# Minibinder substitutions against a Variovorax 3'-5' exonuclease

The target was the 3'-5' exonuclease from Variovorax sp. PCZ-1, possibly a single domain of it.

Target sequence: DFDGMREGSKPTLIYVDSHPDAVTRLIREIKAQNSGQNALPLSAMLVLCGDKIKNRKSVWERLRSSLGDQHVWWFKLSKHPPGGYEEDYLRMAYLDTATGLEAAVVFLIGMEDILLGHRPLNLTDDEWRAEQEEARRKLYMAMTRAGQHLVLISADKLPDGIAASFELYSV

Starting binder sequence: MSEEELFYNRVWLAFFAYHLFRPELENEAGVRKVMELILALFRGLEKEGEVRAEFAREAARPPFTAESLERAIFRVGRELGR

Every judgment of binding came from a predicted interface, with structures and outcomes both computed rather than measured.

Trial 1. Phe21→Met, in helix 1 of the starting binder, reduced predicted binding. The ring had rested against target Arg136, Arg137 and Tyr140, and a flexible methionine may have replaced that flat surface poorly, though the variant could not be placed reliably. The starting design remained the template, the best design so far.

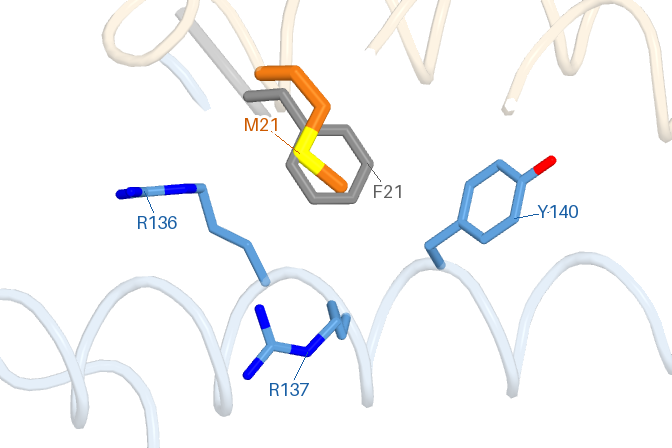
Phe21→Met beside target Arg136, Arg137 and Tyr140, with the old side chain gray, the new one orange and target residues blue. Dashes in these pictures mark polar contacts in a single prediction; the text goes by what most predictions agree on, which may be fewer bonds.

Trial 2. Phe21→Gly made predicted binding much weaker. Its binding arrangement was uncertain, but glycine left no side chain to cover those three target residues and may also have loosened helix 1.

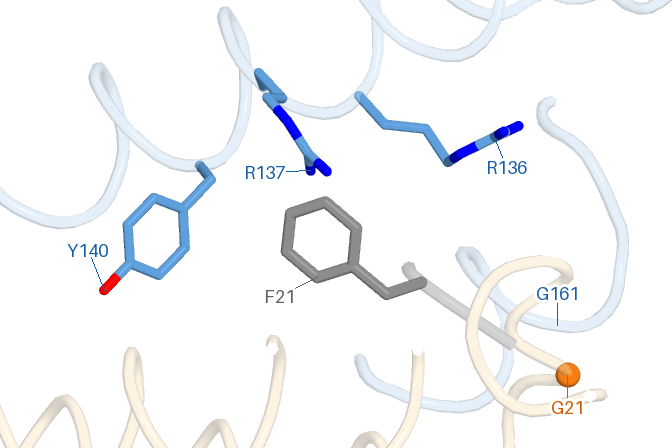
Phe21→Gly, overlaid on the template's pose, with target Arg136, Arg137 and Tyr140.

Trial 3. Leu41→Trp, in binder helix 2, sharply reduced predicted binding. Leucine had lain against target Tyr140 and Thr144. The bulky indole was perhaps too large for that spot, although there was no dependable model of its contacts.

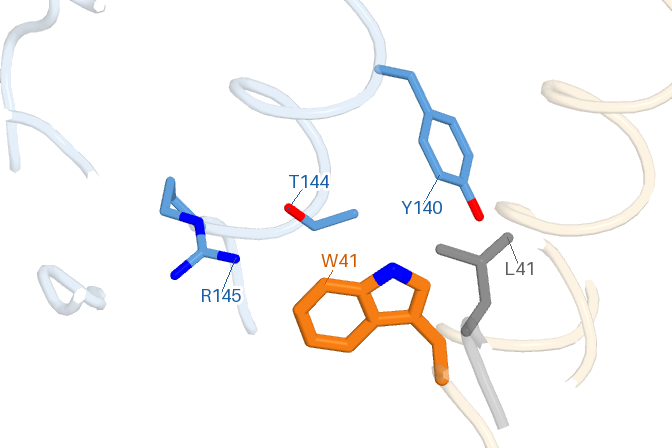
Leu41→Trp with target Tyr140, Thr144 and Arg145.

Trial 4. Arg10→Gln, in helix 1, left predicted binding essentially unchanged and was not kept. Arginine's hydrogen bond to the backbone of target Ala146 disappeared, and glutamine found no lasting partner. The bond seemed dispensable, or was offset by shifts such as binder Leu13 meeting target Thr144.

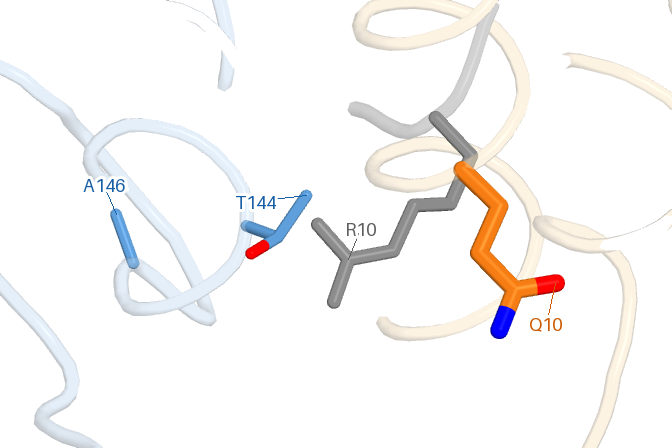
Arg10→Gln with target Thr144 and Ala146.

Trial 5. With Phe16→Gln, in helix 1, predicted binding was about the same, and the template stood. Glutamine retained contact with target Met143 and Ser165 but gave up Leu139 and Phe166. A new backbone hydrogen bond between binder Leu20 and target Arg136 may have compensated for the lost hydrophobic packing.

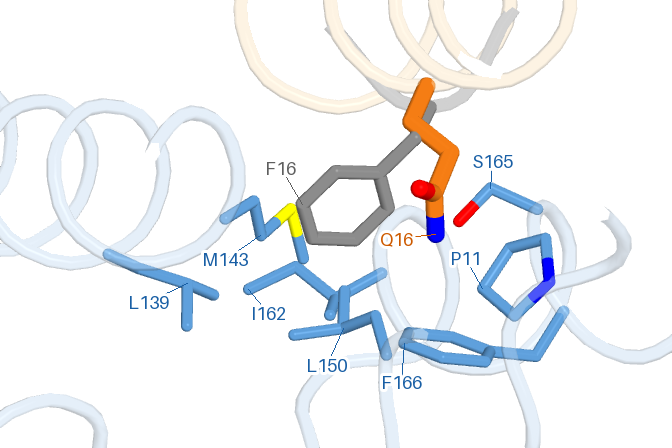
Phe16→Gln among target Leu139, Met143, Ser165 and Phe166.

Trial 6. Tyr8→Gln, in helix 1, improved predicted binding, and this variant became the template. Tyrosine had leaned on target Met5, whereas glutamine only grazed Met5 and Ser9. Binder Leu20 gained a backbone hydrogen bond with target Ser165, while binder Glu24 lost its salt bridge to target Arg136. These mixed changes did not clearly explain the gain.

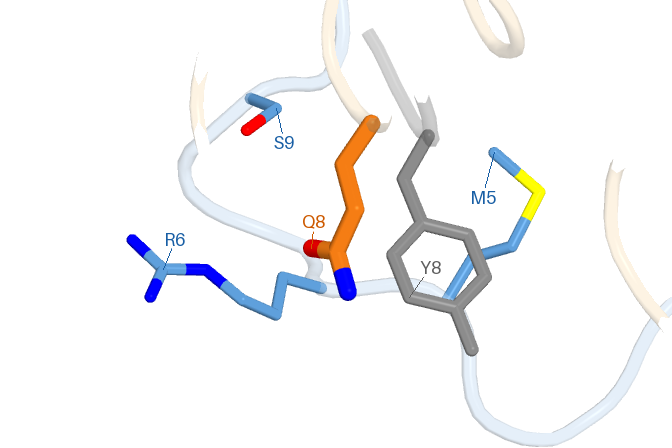
Tyr8→Gln near target Met5, Arg6 and Ser9.

Trial 7. Phe74→Trp, in helix 4, gave weaker predicted binding than the new template. Tryptophan preserved the contact with target Phe2 and added Asp1, so lost contacts did not account for the decline.

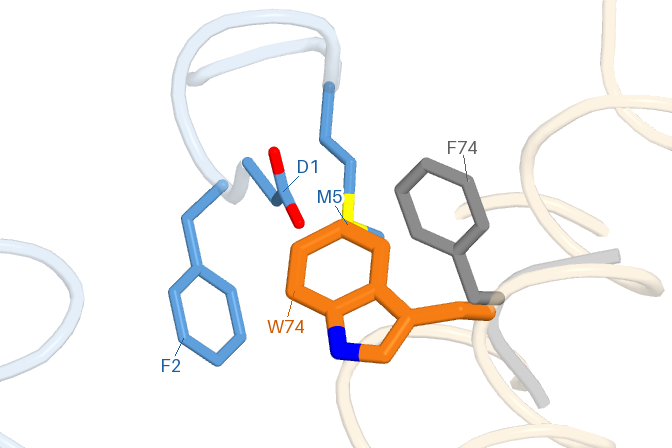
Phe74→Trp near target Asp1, Phe2 and Met5.

Trial 8. Leu6→Ile, Leu20→Ile and Glu24→Tyr, all in helix 1, together left predicted binding roughly unchanged. Position 6 lost touch with target Gly147. Ile20 stayed on target Arg136 but traded Ile162 and Ser165 for Leu139 and Tyr140. Tyr24 removed both a like-charge pairing with target Glu133 and a salt bridge to Arg137, and hydrogen-bonded to the backbone of Arg129 and Glu133. Gains and losses may have cancelled, even with new salt bridges nearby, and none of the substitutions was kept.

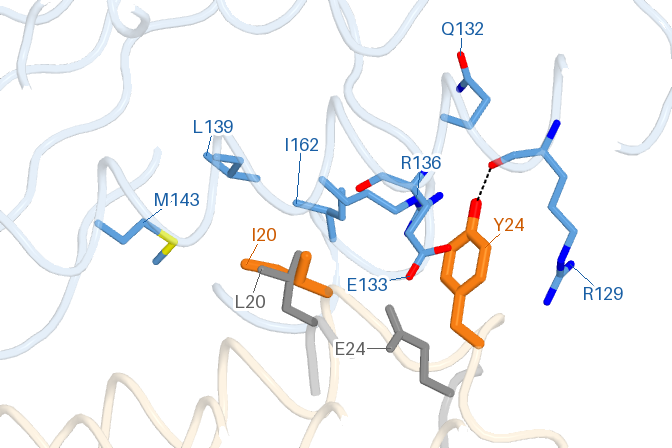
Leu20→Ile and Glu24→Tyr with target Arg129, Glu133, Arg136, Leu139 and Ile162.

Trial 9. Leu20→Tyr greatly reduced predicted binding. Leucine had fitted against target Arg136 and Ile162, where a longer, rigid ring with a polar tip may have lacked room. The variant had no trustworthy placement to confirm this.

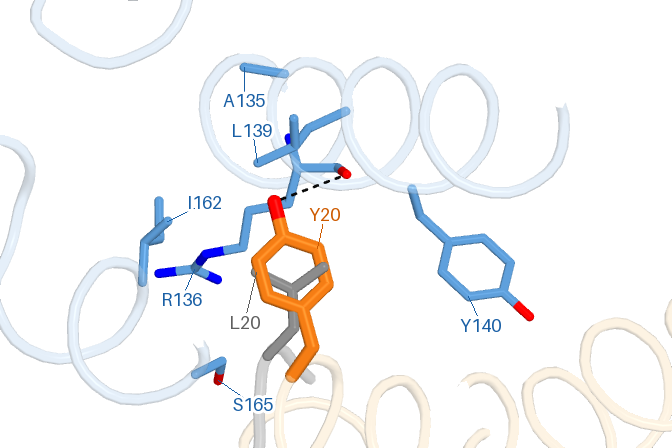
Leu20→Tyr among target Arg136, Leu139, Tyr140 and Ile162.

Trial 10. Glu70→Met, in helix 4, made no appreciable difference to predicted binding and was not retained. Glutamate had only brushed target Tyr169, and methionine made no consistent contact, suggesting a peripheral position.

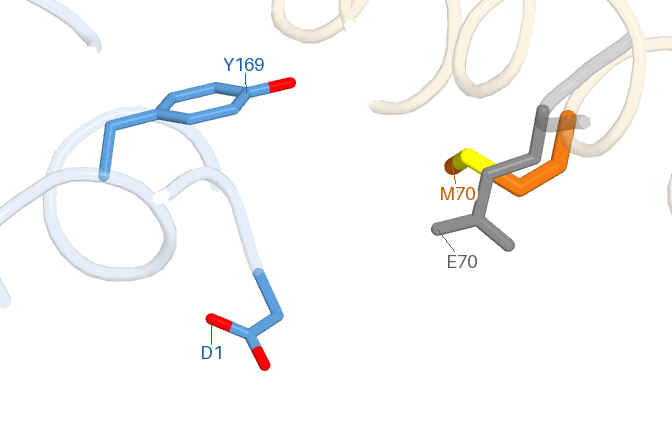
Glu70→Met with target Asp1 and Tyr169.

Trial 11. After Phe21→Leu, predicted binding was far weaker. Leucine still reached target Arg136 and Arg137 but no longer Tyr140, and several contacts elsewhere along binder helix 1 fell away. Together with methionine and glycine, this suggested that the site needed an aromatic ring's reach and flat face, beyond hydrophobicity alone.

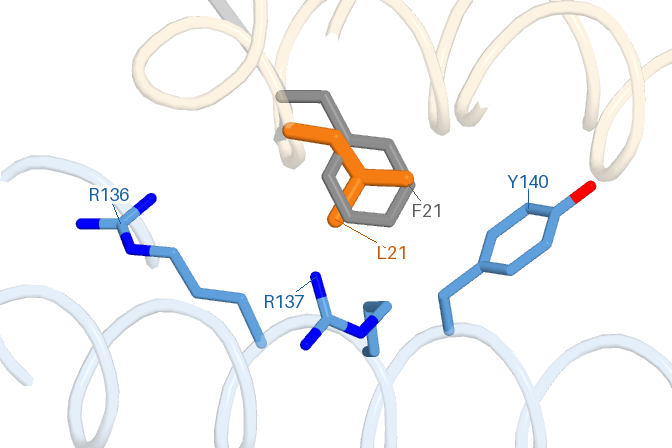
Phe21→Leu beside target Arg136, Arg137 and Tyr140.

Trial 12. Leu41→Phe reduced predicted binding by a wide margin. The ring still met target Tyr140, but binder Asn9 lost contact with target Gly147, and binder Leu20 lost its backbone hydrogen bond with target Ser165. As with tryptophan, extra bulk may have disturbed how the binder sat.

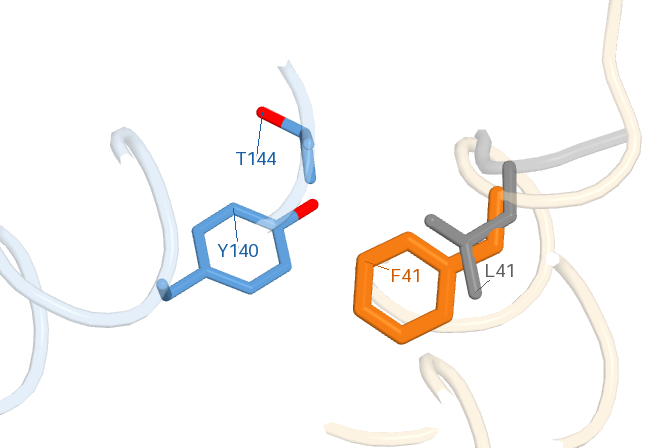
Leu41→Phe with target Tyr140 and Thr144.

Trial 13. Asn9→Phe and Phe15→Ile in helix 1, with Gly77→Ala in helix 4, made predicted binding much stronger, and all three entered the template. Asn9 had touched target Gly147 and Gln148, hydrogen-bonding to the latter's backbone. Phe9 lost that bond but spread across target Ser9 and the stretch from Ala146 to Leu150. Ile15 gave up packing against target Phe2 and Tyr169, and Ala77 lost glycine's faint touch on Phe2. The broader coverage by Phe9 was a plausible cause, and alanine may have steadied its helix, but the trial did not separate their contributions.

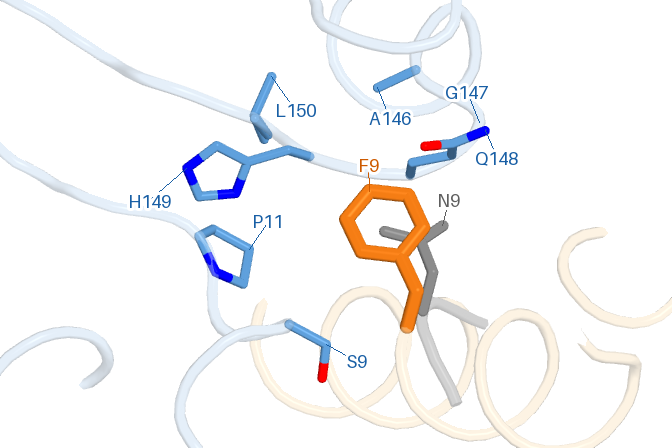
Asn9→Phe with target Ser9, Pro11 and Ala146 through Leu150.

Trial 14. Leu37→Arg, in helix 2, left predicted binding far weaker than that of the new template. The backbone hydrogen bond with target Tyr140 survived, but packing moved from that ring to target Arg137. Losing a nonpolar contact while bringing two positive charges together was a likely cause.

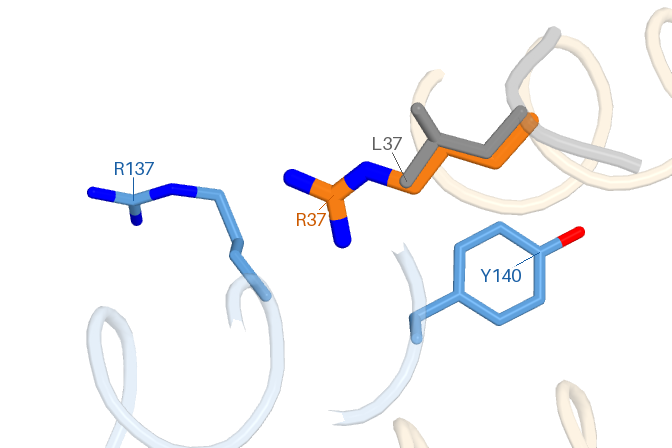
Leu37→Arg beside target Arg137 and Tyr140.

Trial 15. Phe9→His reduced predicted binding. Histidine hydrogen-bonded to the backbone of target Ala146 and stayed against Gly147 and Gln148, but lost target Ser9, His149 and Leu150. This single substitution supported a role for Phe9 itself, whose broad nonpolar contact apparently outweighed a hydrogen bond.

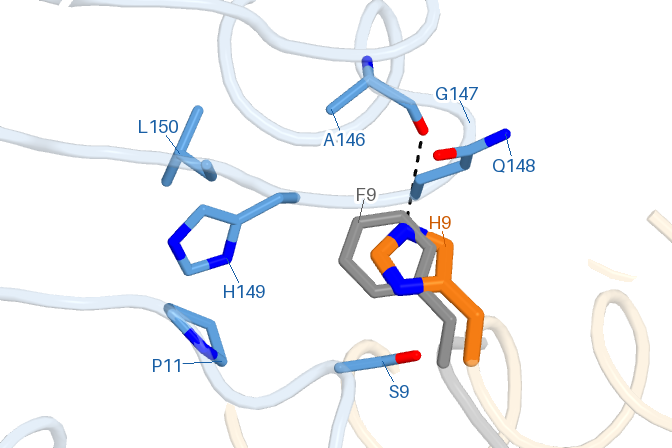
Phe9→His with target Ser9, Pro11 and Ala146 through Leu150.

Trial 16. Met1→Tyr at the binder's N-terminus, with Ile15→Leu and Leu20→Gln in helix 1, strongly reduced predicted binding. Met1 had touched target Gln148, Ile15 had lacked a regular partner, and Leu20 had nestled against target Arg136, Leu139 and Tyr140. A polar amide may have suited that last, largely nonpolar patch poorly, but with simultaneous changes and no reliable complex, the cause stayed open.

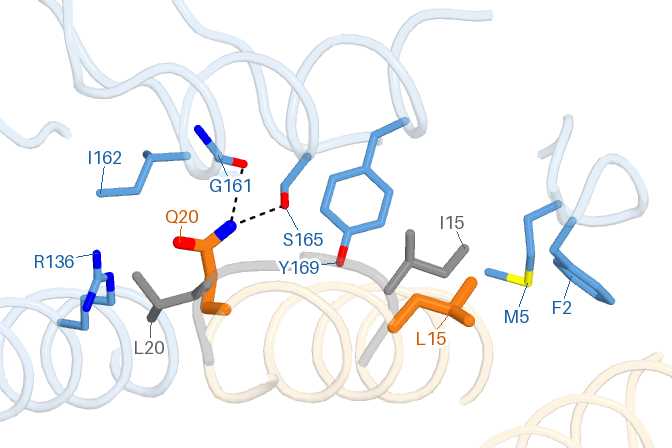
Leu20→Gln and Ile15→Leu with target Phe2, Arg136, Ile162, Ser165 and Tyr169.

Trial 17. With Glu4→Arg, early in helix 1, predicted binding improved, and the variant became the template. Neither side chain held a persistent target contact, and the only addition was binder Ala17 against target Met143. The contacts offered little explanation, so the charge reversal may have acted indirectly.

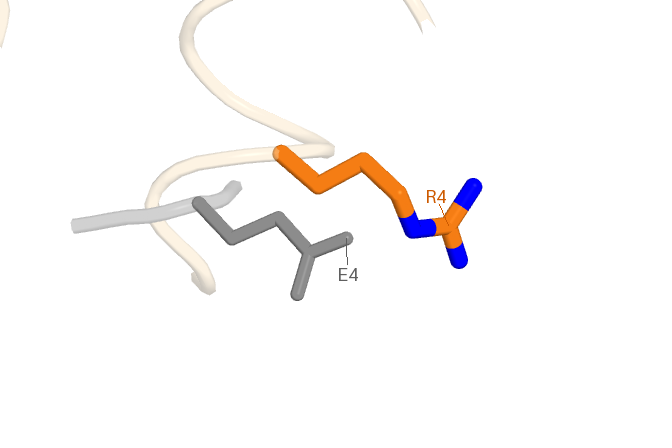
Glu4→Arg, with no target residue near enough to be drawn.

Trial 18. Phe16→Tyr weakened predicted binding and was not kept. Tyrosine stayed against target Met143 and Phe166 and picked up Ser165, but lost Leu139, Leu150 and Ile162. Since glutamine had been tolerated on an earlier template, polarity alone seemed an unlikely cause; a hydroxyl on a rigid ring may have been harder to accommodate in this hydrophobic pocket.

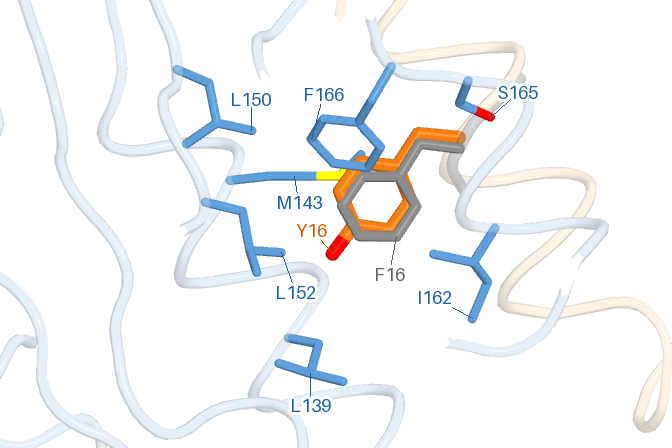
Phe16→Tyr among target Leu139, Met143, Leu150, Ile162, Ser165 and Phe166.

The best design overall came from trial 17 and carried Glu4→Arg, Tyr8→Gln, Asn9→Phe, Phe15→Ile and Gly77→Ala. Its predicted binding was much stronger than the starting binder's, and its interface was modelled with confidence.

Final binder sequence: MSERELFQFRVWLAIFAYHLFRPELENEAGVRKVMELILALFRGLEKEGEVRAEFAREAARPPFTAESLERAIFRVARELGR

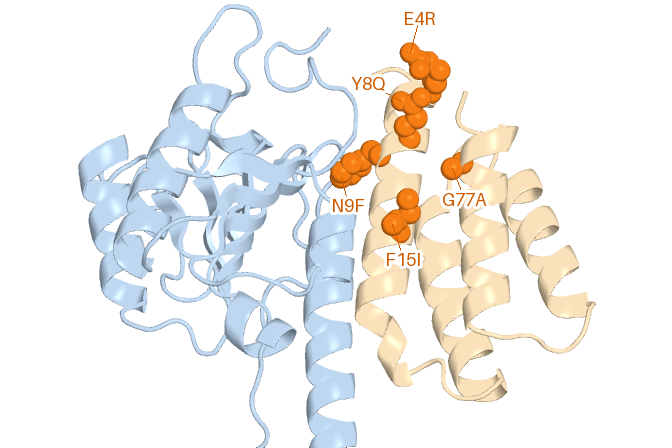
The whole final complex, with the target pale blue, the binder pale orange and side chains that differ from the start as orange spheres.

The predictions favored a binder that laid a closely fitted, mostly nonpolar face of helix 1 against this target. They preferred phenylalanine at position 9, over target Ala146 through Leu150, and at position 21, against target Arg136, Arg137 and Tyr140. Position 20 appeared to suit a branched aliphatic side chain, with isoleucine tolerated in combination. Binder Phe16 occupied the pocket around target Met143, although glutamine did about as well in the starting design. From helix 2, leucines at positions 37 and 41 were favored against target Tyr140. Binder Gln8 and Arg4 also helped, despite little or no direct contact.

The predictions disfavored non-aromatic replacements at binder position 21, aromatic bulk at 20 or 41, arginine at 37, histidine at 9, tyrosine at 16 and tryptophan at 74. Added size or an extra hydrogen bond did not by itself strengthen predicted binding, which seemed to depend more on each side chain matching the shape of its site.